Q: A tryptophan on one of the target's strands has several binder side chains gathered around it. The target is an LLM class flavin-dependent oxidoreductase from Pseudomonas aeruginosa, and its partner is a 65-residue minibinder.

Target sequence: MSIELRGGVRASAVIGDSAFARQAARFLPDTRSRAVSAFDIQQKARLEEADGLDGALFTVSAAWPDPWLVAGWALAAAPRLRATVAHRPGSAQPTVAARALATLDGLSNGRAGVHLVIGSSDADVRRDGDFADKDERYRRAVEYLEVFTRALESREPFDYHGEFYRLEDAGSGFLPIQRPRRRYPLAAPRRRHNAWRCASPTSTPATSPAPRRPRSSSAG

Starting binder: MKPFREYDVIPVDIKDLPKNFSGKPLPLEIFFDDGEFVGTVYVPAHVVNRDEPYILYIWVNLDDD

Backbone model:
């Protein structure tokens, strides 16, 4: 099993105060901004690049700037930065999303990735007009992944006839330049609960008892 | 082979981490909720010590490579 550590590029340091914003901040970087600033994006992208982490996550919410466009500006400003764009299945047609990824990957010379976010709150998806319930969103996401994947990999046009998606003569003229070397980091997150704890810099690596996720830094 | 990998993504707000004035990276040990050890990631001290709000993302690849 491999583990990666990623940062995030934020359009601003604006802290949300709604119940939804607080919930989202636990699982996503704060990309909310009162205004979108190219200068702020570029500065933060260069800082993320200098951090030397495995890359940056560009998070998605109906309340935040578009992560594809923010990632484009960030990758242009920081030529070694790797980006993963969080993308919600159903927020765009799967072929449209595939073209966005292929375009960003080409523009960045192979530094783009995508993380598919399936478990978003009902309230946030409804802000963008998605009223499917949780079960329907999961069934739709299965088809979304099939179409999205074929659009990223197929050199030949294809048809698709599913419950949620119907396509004729589909296919992008823009394939990612990362094909077929390594699998994309297309994460469809599993619903496993994980925990973490800080190890002391002087402590031996633990064969630990069952850990708990720290609830606050006050324990630290 | 699947065209994608499955990940569990753990957000970590740096306000929940102890400040690290040792100059060494901060080790975070990762576990599944049943207590199984997954691995360790190392957070650079200058990231841990930021004054601005910042969230890290730990990505646990659930598929074999």
């Amino acid at each position: 099993m491999s583990i990666e550590l990623r940062g995030g590029v934020r359009a601003s340091a604006v802290i949300g105060d709604s119940a939804f914003a607080r919930q989202a901040a636990r699982f996503l970087p704060d990309t909310r901004s009162r205004a979108v600033s190219a200068f702020d994006i570029q500065q933060k992208a260069r800082l993320e690049e200098a951090d030397g982490l495995d890359g940056a996550l560009f998070t998605v919410s109906a309340a935040w700037p578009d992560p594809w466009l923010v990632a484009g500006w960030a990758l242009a400003a920081a030529p070694r930065l790797r980006a993963t764009v969080a993308h919600r299945p159903g927020s765009a047609q799967p072929t449209v999303a595939a073209r966005a990824l292929a375009t960003l990957d080409g523009l960045s010379n192979g530094r783009a990735g995508v993380h598919l976010v399936i478990g978003s709150s009902d309230a946030d998806v409804r802000r963008d007009g998605d009223f499917a319930d949780k079960d329907e969103r999961y069934r739709r996401a299965v088809e979304y992944l099939e179409v999205f994947t074929r659009a990223l990999e197929s050199r030949e046009p294809f048809d698709y006839h599913g419950e949620f998606y119907r396509l004729e003569d589909a296919g992008s003229g823009f394939l990612p330049i990362q094909r077929p070397r390594r699998r994309y980091p297309l994460a469809a997150p599993r619903r496993r609960h994980n925990a973490w704890r800080c190890a002391s810099p002087t402590s031996t690596p633990a064969t630990s008892p069952a850990p708990r996720r720290p609830r606050s830094s006050s324990a630290g | 082979m699947k065209p994608f990998r499955e990940y569990d993504v753990i957000p970590v707000d740096i306000k929940d981490l102890p400040k690290n004035f040792s100059g060494k990276p901060l080790p975070l040990e990762i576990f599944f909720d049943d207590g199984e050890f997954v691995g360790t990631v190392y957070v650079p001290a200058h990231v841990v010590n930021r004054d601005e709000p910042y969230i890290l993302y730990i990505w646990v690849n659930l598929d074999d490579d």

How are variants judged?

A: Every structure and binding outcome here is computed, with nothing measured. Each variant is made from the best design so far, the baseline, and compared with it.

Q: Before I order Met1Asp + Asp8Val + Pro11Glu + Asp33Glu, does it hurt binding?

A: No, it is predicted to help, and becomes the baseline. The mutated positions lose their contacts with target Arg183, Asn194, Phe27 and His193. However, the pose shifts: binder Phe4 reaches target Val142, while binder Arg5 and Tyr7 hydrogen-bond to the target backbone at Arg183 and Ala188. A better-seated first strand may explain the gain, though no single mutation can be credited.

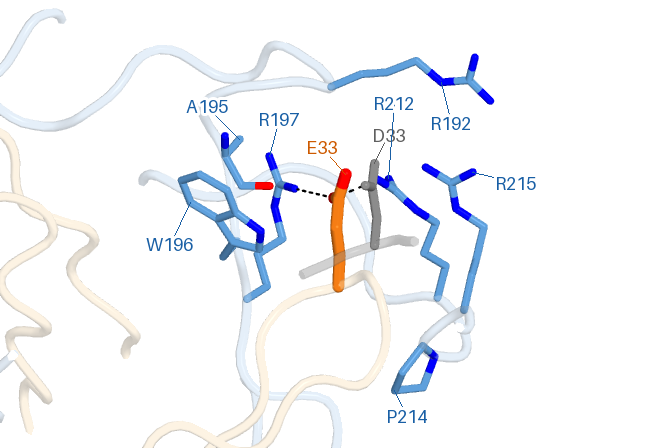
Asp33Glu is shown near target Arg192 and Arg197, with the old side chain gray, the new one orange and target residues blue. Dashes in these pictures mark polar contacts in a single prediction; some don't hold up in repeat predictions, and the text doesn't count them.

Q: Is binding impaired by Val47Tyr + Tyr54Arg?

A: No, predicted binding is preserved, and the baseline stays. In a shifted pose, the binder's helix residue 47 still touches target Asp51 and adds Leu53. Binder position 54 trades packing and a hydrogen bond for salt bridges to target Glu48 and Asp51, with no net benefit from the pair.

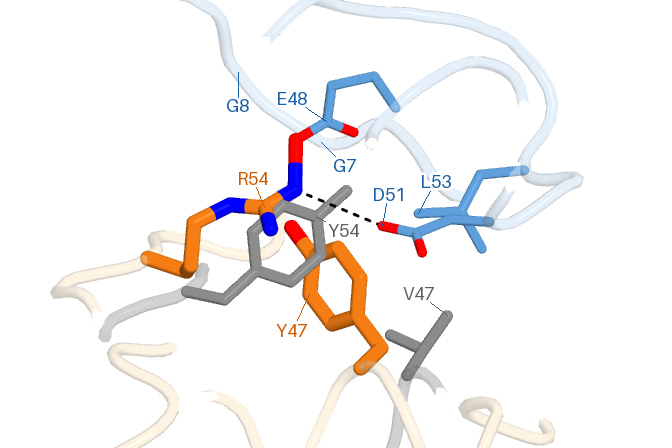
Tyr54Arg and Val47Tyr appear with target Glu48, Asp51 and Leu53.

Q: Does Arg5Pro + Tyr54Phe make this a weaker binder?

A: Yes, weaker in the prediction. Binder Arg5 pairs its backbone with target Tyr184 and Leu186; proline, which has no amide hydrogen, loses that pairing. Binder Phe54 still packs but lacks the hydroxyl that bonds to target Glu48. Either loss could matter.

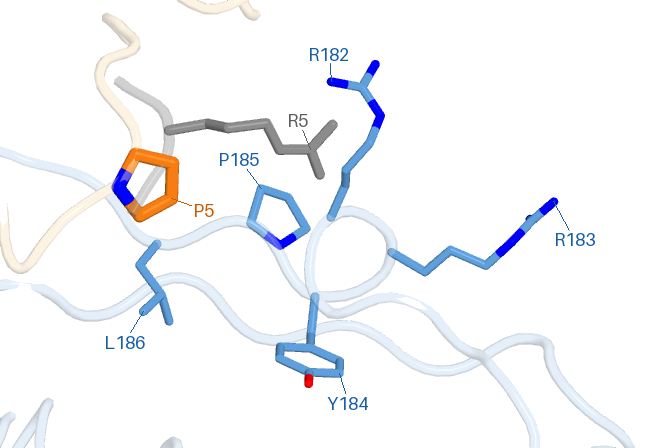
Arg5Pro is shown beside target Arg182 through Leu186.

Q: Would ordering Arg5Val + Asp34Leu cost me binding?

A: Yes, modelled binding suffers. Valine keeps the strand pairing but loses arginine's hydrogen bond to the backbone of target Arg183, and neighbouring binder Glu6 loses its contacts. Binder loop position 34 has no stable contact either way, so position 5 is the likelier cause.

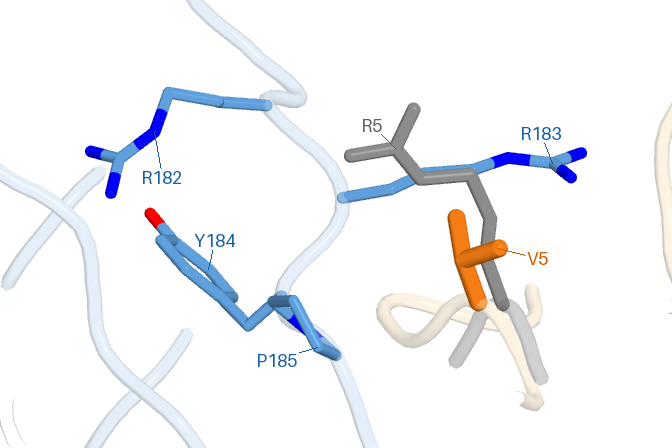
Arg5Val is shown beside target Arg182 through Pro185.

Q: Is binding impaired by Glu6Ala?

A: Yes, it is predicted to be impaired. In the binder's first strand, Glu6 hydrogen-bonds to target Tyr138 and rests against Ala188. Alanine cannot make that side-chain bond, but the variant has no reliable pose, so this explanation is tentative.

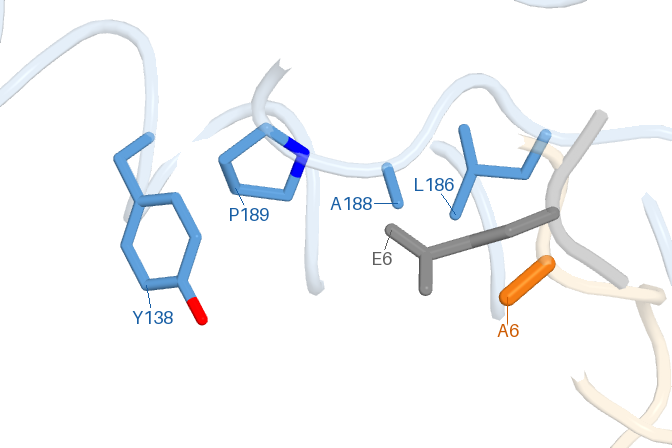
Glu6Ala appears with target Tyr138 and Ala188.

Q: Does Trp59Phe weaken the binder?

A: No, it is predicted to bind far more strongly, and is carried forward. This fourth-strand position keeps its backbone bond to target Glu4 and its packing against target Arg6 and His115, while exchanging Thr84 for Leu57. The smaller ring may fit this surface better. Elsewhere, binder Phe4 and Glu11 gain hydrogen bonds to target Arg183 and Ser218, respectively.

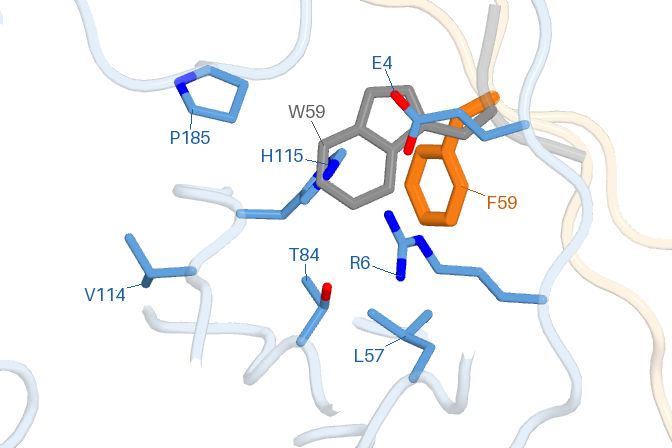
Trp59Phe is shown among target Arg6, Leu57, Thr84 and His115.

Q: Before Glu36Asp + Leu62Ile goes on the order sheet, does it hurt?

A: No, it computes as essentially neutral, so the baseline stands. The shorter binder Asp36 loses a salt bridge to target Arg192, and position 62 only grazes the target with either side chain. That loop salt bridge seems dispensable.

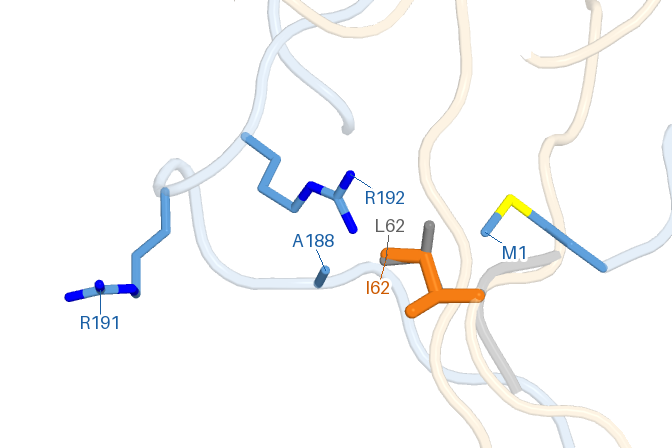
Leu62Ile appears with target Met1, Ala188 and Arg191.

Q: Is binding impaired by Ile30Glu + Asp65Glu?

A: Yes, predicted binding falls. Binder Asp65 has a salt bridge and a hydrogen bond to target Arg183, and Glu65 loses both as the pose shifts. Binder position 30 hardly meets the target, though a charge there might disturb the binder's own packing. The two effects cannot be separated.

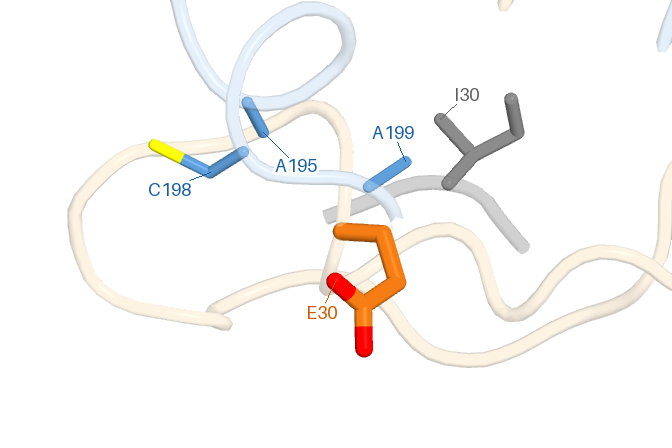
Ile30Glu appears near target Ala195 and Cys198, with the old binder laid onto the new pose.

Q: Does Arg5Tyr + Glu6Asp + Glu11Leu + Tyr57Gln give a weaker binder?

A: Yes, far weaker by prediction. In the baseline, binder Arg5 and Tyr57 pair with separate target strands, Glu6 touches target Ala188, and Glu11 bonds to target Ser218. Disturbing both strands may be too much, but no dependable pose emerges to show which mutation matters.

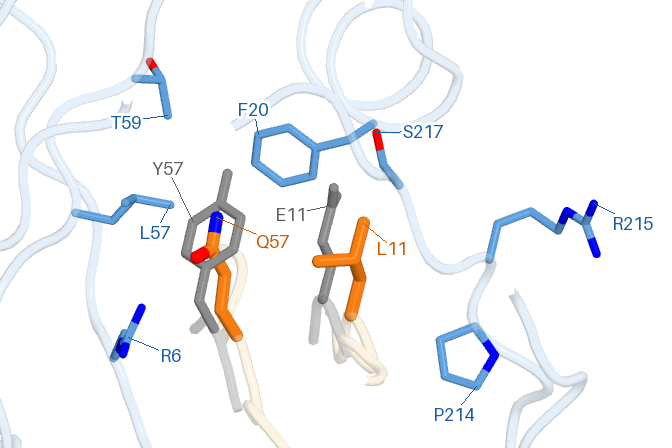
Tyr57Gln and Glu11Leu appear with target Arg6, Leu57, Thr59 and Ser217.

Q: If I order Phe4Ala + Ile58Met, does binding suffer?

A: Yes, it is expected to. Binder Phe4 lies against target Val142, Leu145 and Leu186, whereas alanine reaches only Leu186. Binder position 58 remains marginal to the interface, so lost hydrophobic packing at position 4 is the likelier explanation.

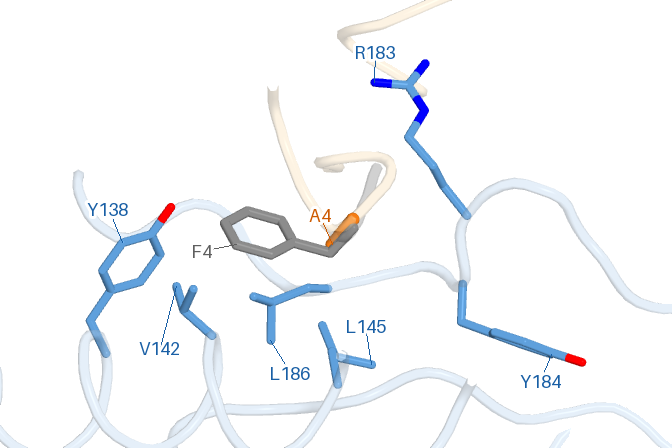
Phe4Ala is shown among target Val142, Leu145 and Leu186.

Q: Is binding impaired by Val60Tyr?

A: Yes, severely, in the model. Valine on this binder strand only brushes the target, while tyrosine presses against target Met1, Ile3 and Asn194 and hydrogen-bonds to Asn194. Meanwhile, binder Phe32, Val38 and Asn61 each lose a contact. The bulky ring probably crowds out its neighbours.

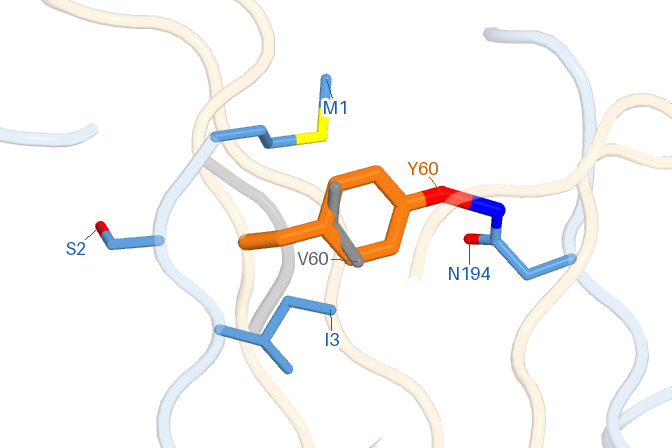
Val60Tyr appears with target Met1, Ile3 and Asn194.

Q: Does Glu11Pro make the binder weaker?

A: No, predicted binding is about unchanged, and the baseline stays. Restoring the original proline removes the hydrogen bonds to target Ser218 and leaves only glancing contacts, suggesting those bonds contribute little.

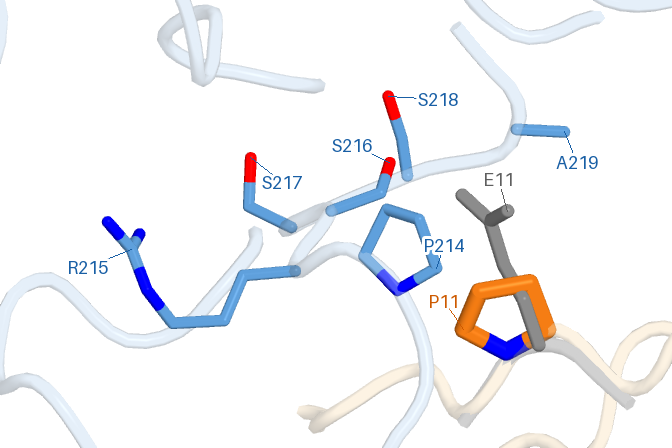
Glu11Pro is shown beside target Pro214 through Ala219.

Q: Before I order Glu29Gln, does it hurt binding?

A: No, it is essentially neutral in the prediction, and is not adopted. The salt bridge to target Arg197 becomes a hydrogen bond, while the backbone pairing survives. Charge appears optional at this position on the binder's second strand.

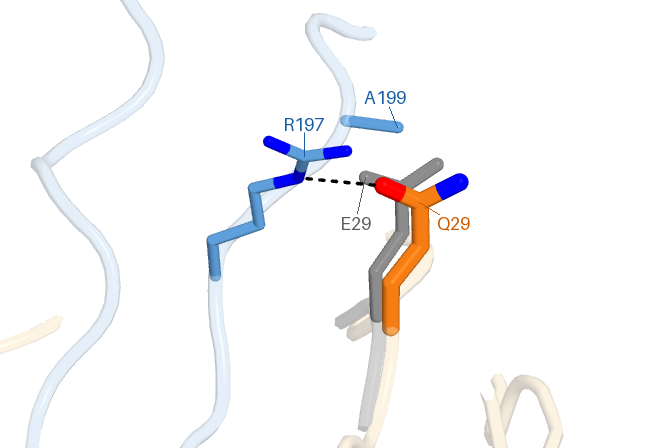
Glu29Gln appears with target Arg197 and Ala199.

Q: Is binding impaired by Glu11Gly?

A: No, modelled binding is preserved, leaving the baseline in place. Glycine gives up the contacts with target Ser217 and Ser218 and only skims Pro214 and Arg215. As with proline, the binder seems to manage without the glutamate.

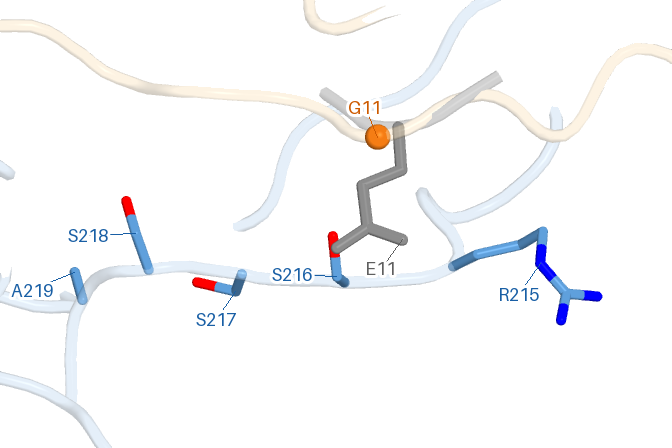
Glu11Gly is shown beside target Arg215 through Ala219.

Q: Does Asn61Leu weaken the binder?

A: Yes, it is predicted to be far weaker. Binder Asn61 supplements its backbone pairing with side-chain hydrogen bonds to target Ser2 and Glu4. Leucine keeps the pairing but merely leans on Glu4. A hydrophobic group probably suits these polar partners poorly.

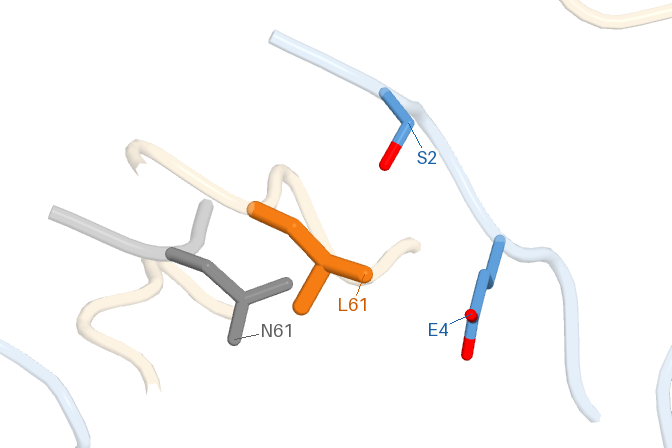
Asn61Leu appears with target Ser2 and Glu4.

Q: Would putting Pro3Leu + His46Gln on the order sheet cost me binding?

A: No, it actually helps predicted binding, and becomes the baseline. Binder Pro3 touches target Glu146, whereas leucine spreads across target Thr149, Leu152, Glu153, Arg181 and Tyr184 and pairs with Tyr184's backbone. Binder Phe4 also gains target Val114, Leu116 and Phe148. Binder Gln46 loses histidine's hydrogen bond to target Asp51, so leucine is the likelier contributor, although neither mutation is tested alone.

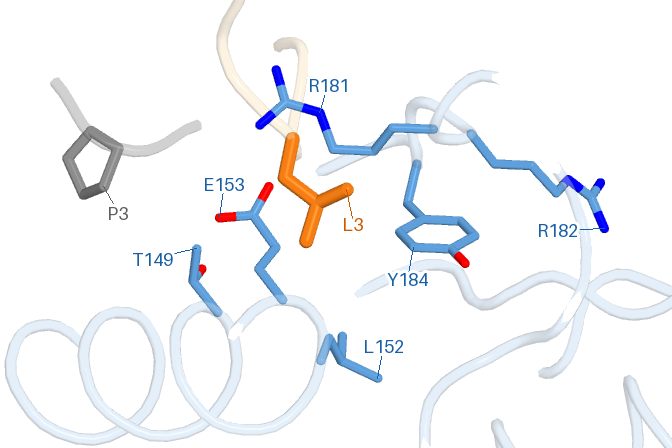
Pro3Leu appears with target Thr149, Leu152 and Tyr184, with the old binder laid onto the new pose.

Q: Is binding impaired by Phe31Met + Phe32Tyr + Ile55His + Leu56Gln?

A: Yes, greatly, according to the prediction. In the baseline, binder Phe31 and Ile55 make backbone bonds to target Ala195 and Gly8. Binder Phe32 covers target Met1, Arg192 and Asn194, and binder Leu56 meets target Leu5. Added polarity may disrupt these hydrophobic strands, but the variant's pose is too uncertain to tell.

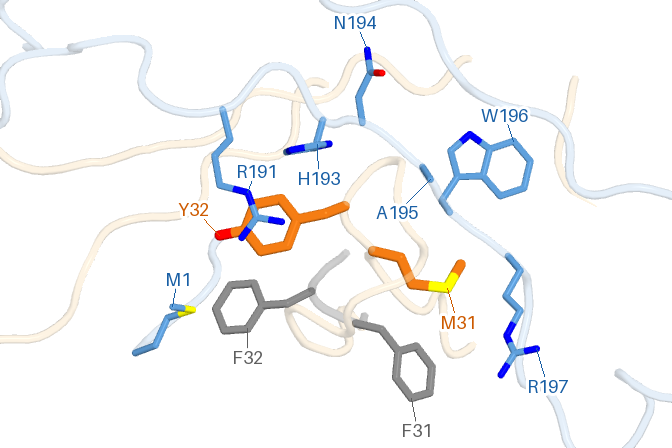
Phe31Met and Phe32Tyr appear with target Met1, Asn194 and Arg197.

Q: Which design is best overall?

A: The one carrying Met1Asp + Pro3Leu + Asp8Val + Pro11Glu + Asp33Glu + His46Gln + Trp59Phe. Its predicted binding is far better than the starting binder's, and its interface is modelled with confidence.

Final binder: DKLFREYVVIEVDIKDLPKNFSGKPLPLEIFFEDGEFVGTVYVPAQVVNRDEPYILYIFVNLDDD

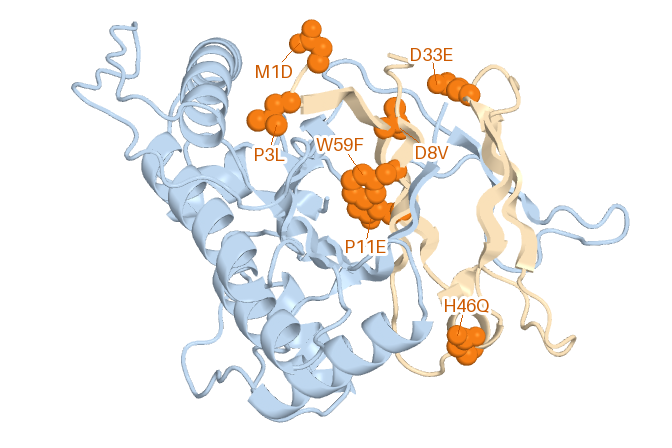
The final complex shows the target in pale blue and the binder in pale orange, with side chains that differ from the start as orange spheres.

Q: What does this target want from a binder?

A: The predictions favor backbone pairing along three target stretches: Ser2 to Gly8, Tyr184 to Ala188, and His193 to Ala199. The tryptophan, target Trp196, sits in the third, against binder Val12, Asp16, Leu17 and Leu28, none of which is varied here.

Among binder side chains, the clearest preferences are on the fourth strand: phenylalanine over tryptophan at 59, compact valine over tyrosine at 60, and hydrogen-bonding asparagine over leucine at 61. Combined mutations suggest leucine at 3 and a large hydrophobic ring at 4 to pack against the target's helix and strands, with arginine at 5. Glutamate is preferred to alanine at 6, although the final contacts do not explain why. Position 11 is tolerant, and the salt bridges from 29 and 36 appear optional.

The predictions also caution against proline within the paired part of the first strand, and against charged or polar replacements at binder positions 30, 55 and 56, though that evidence comes only from combined mutations. Above all, they favor side chains that fit without displacing their neighbours' contacts.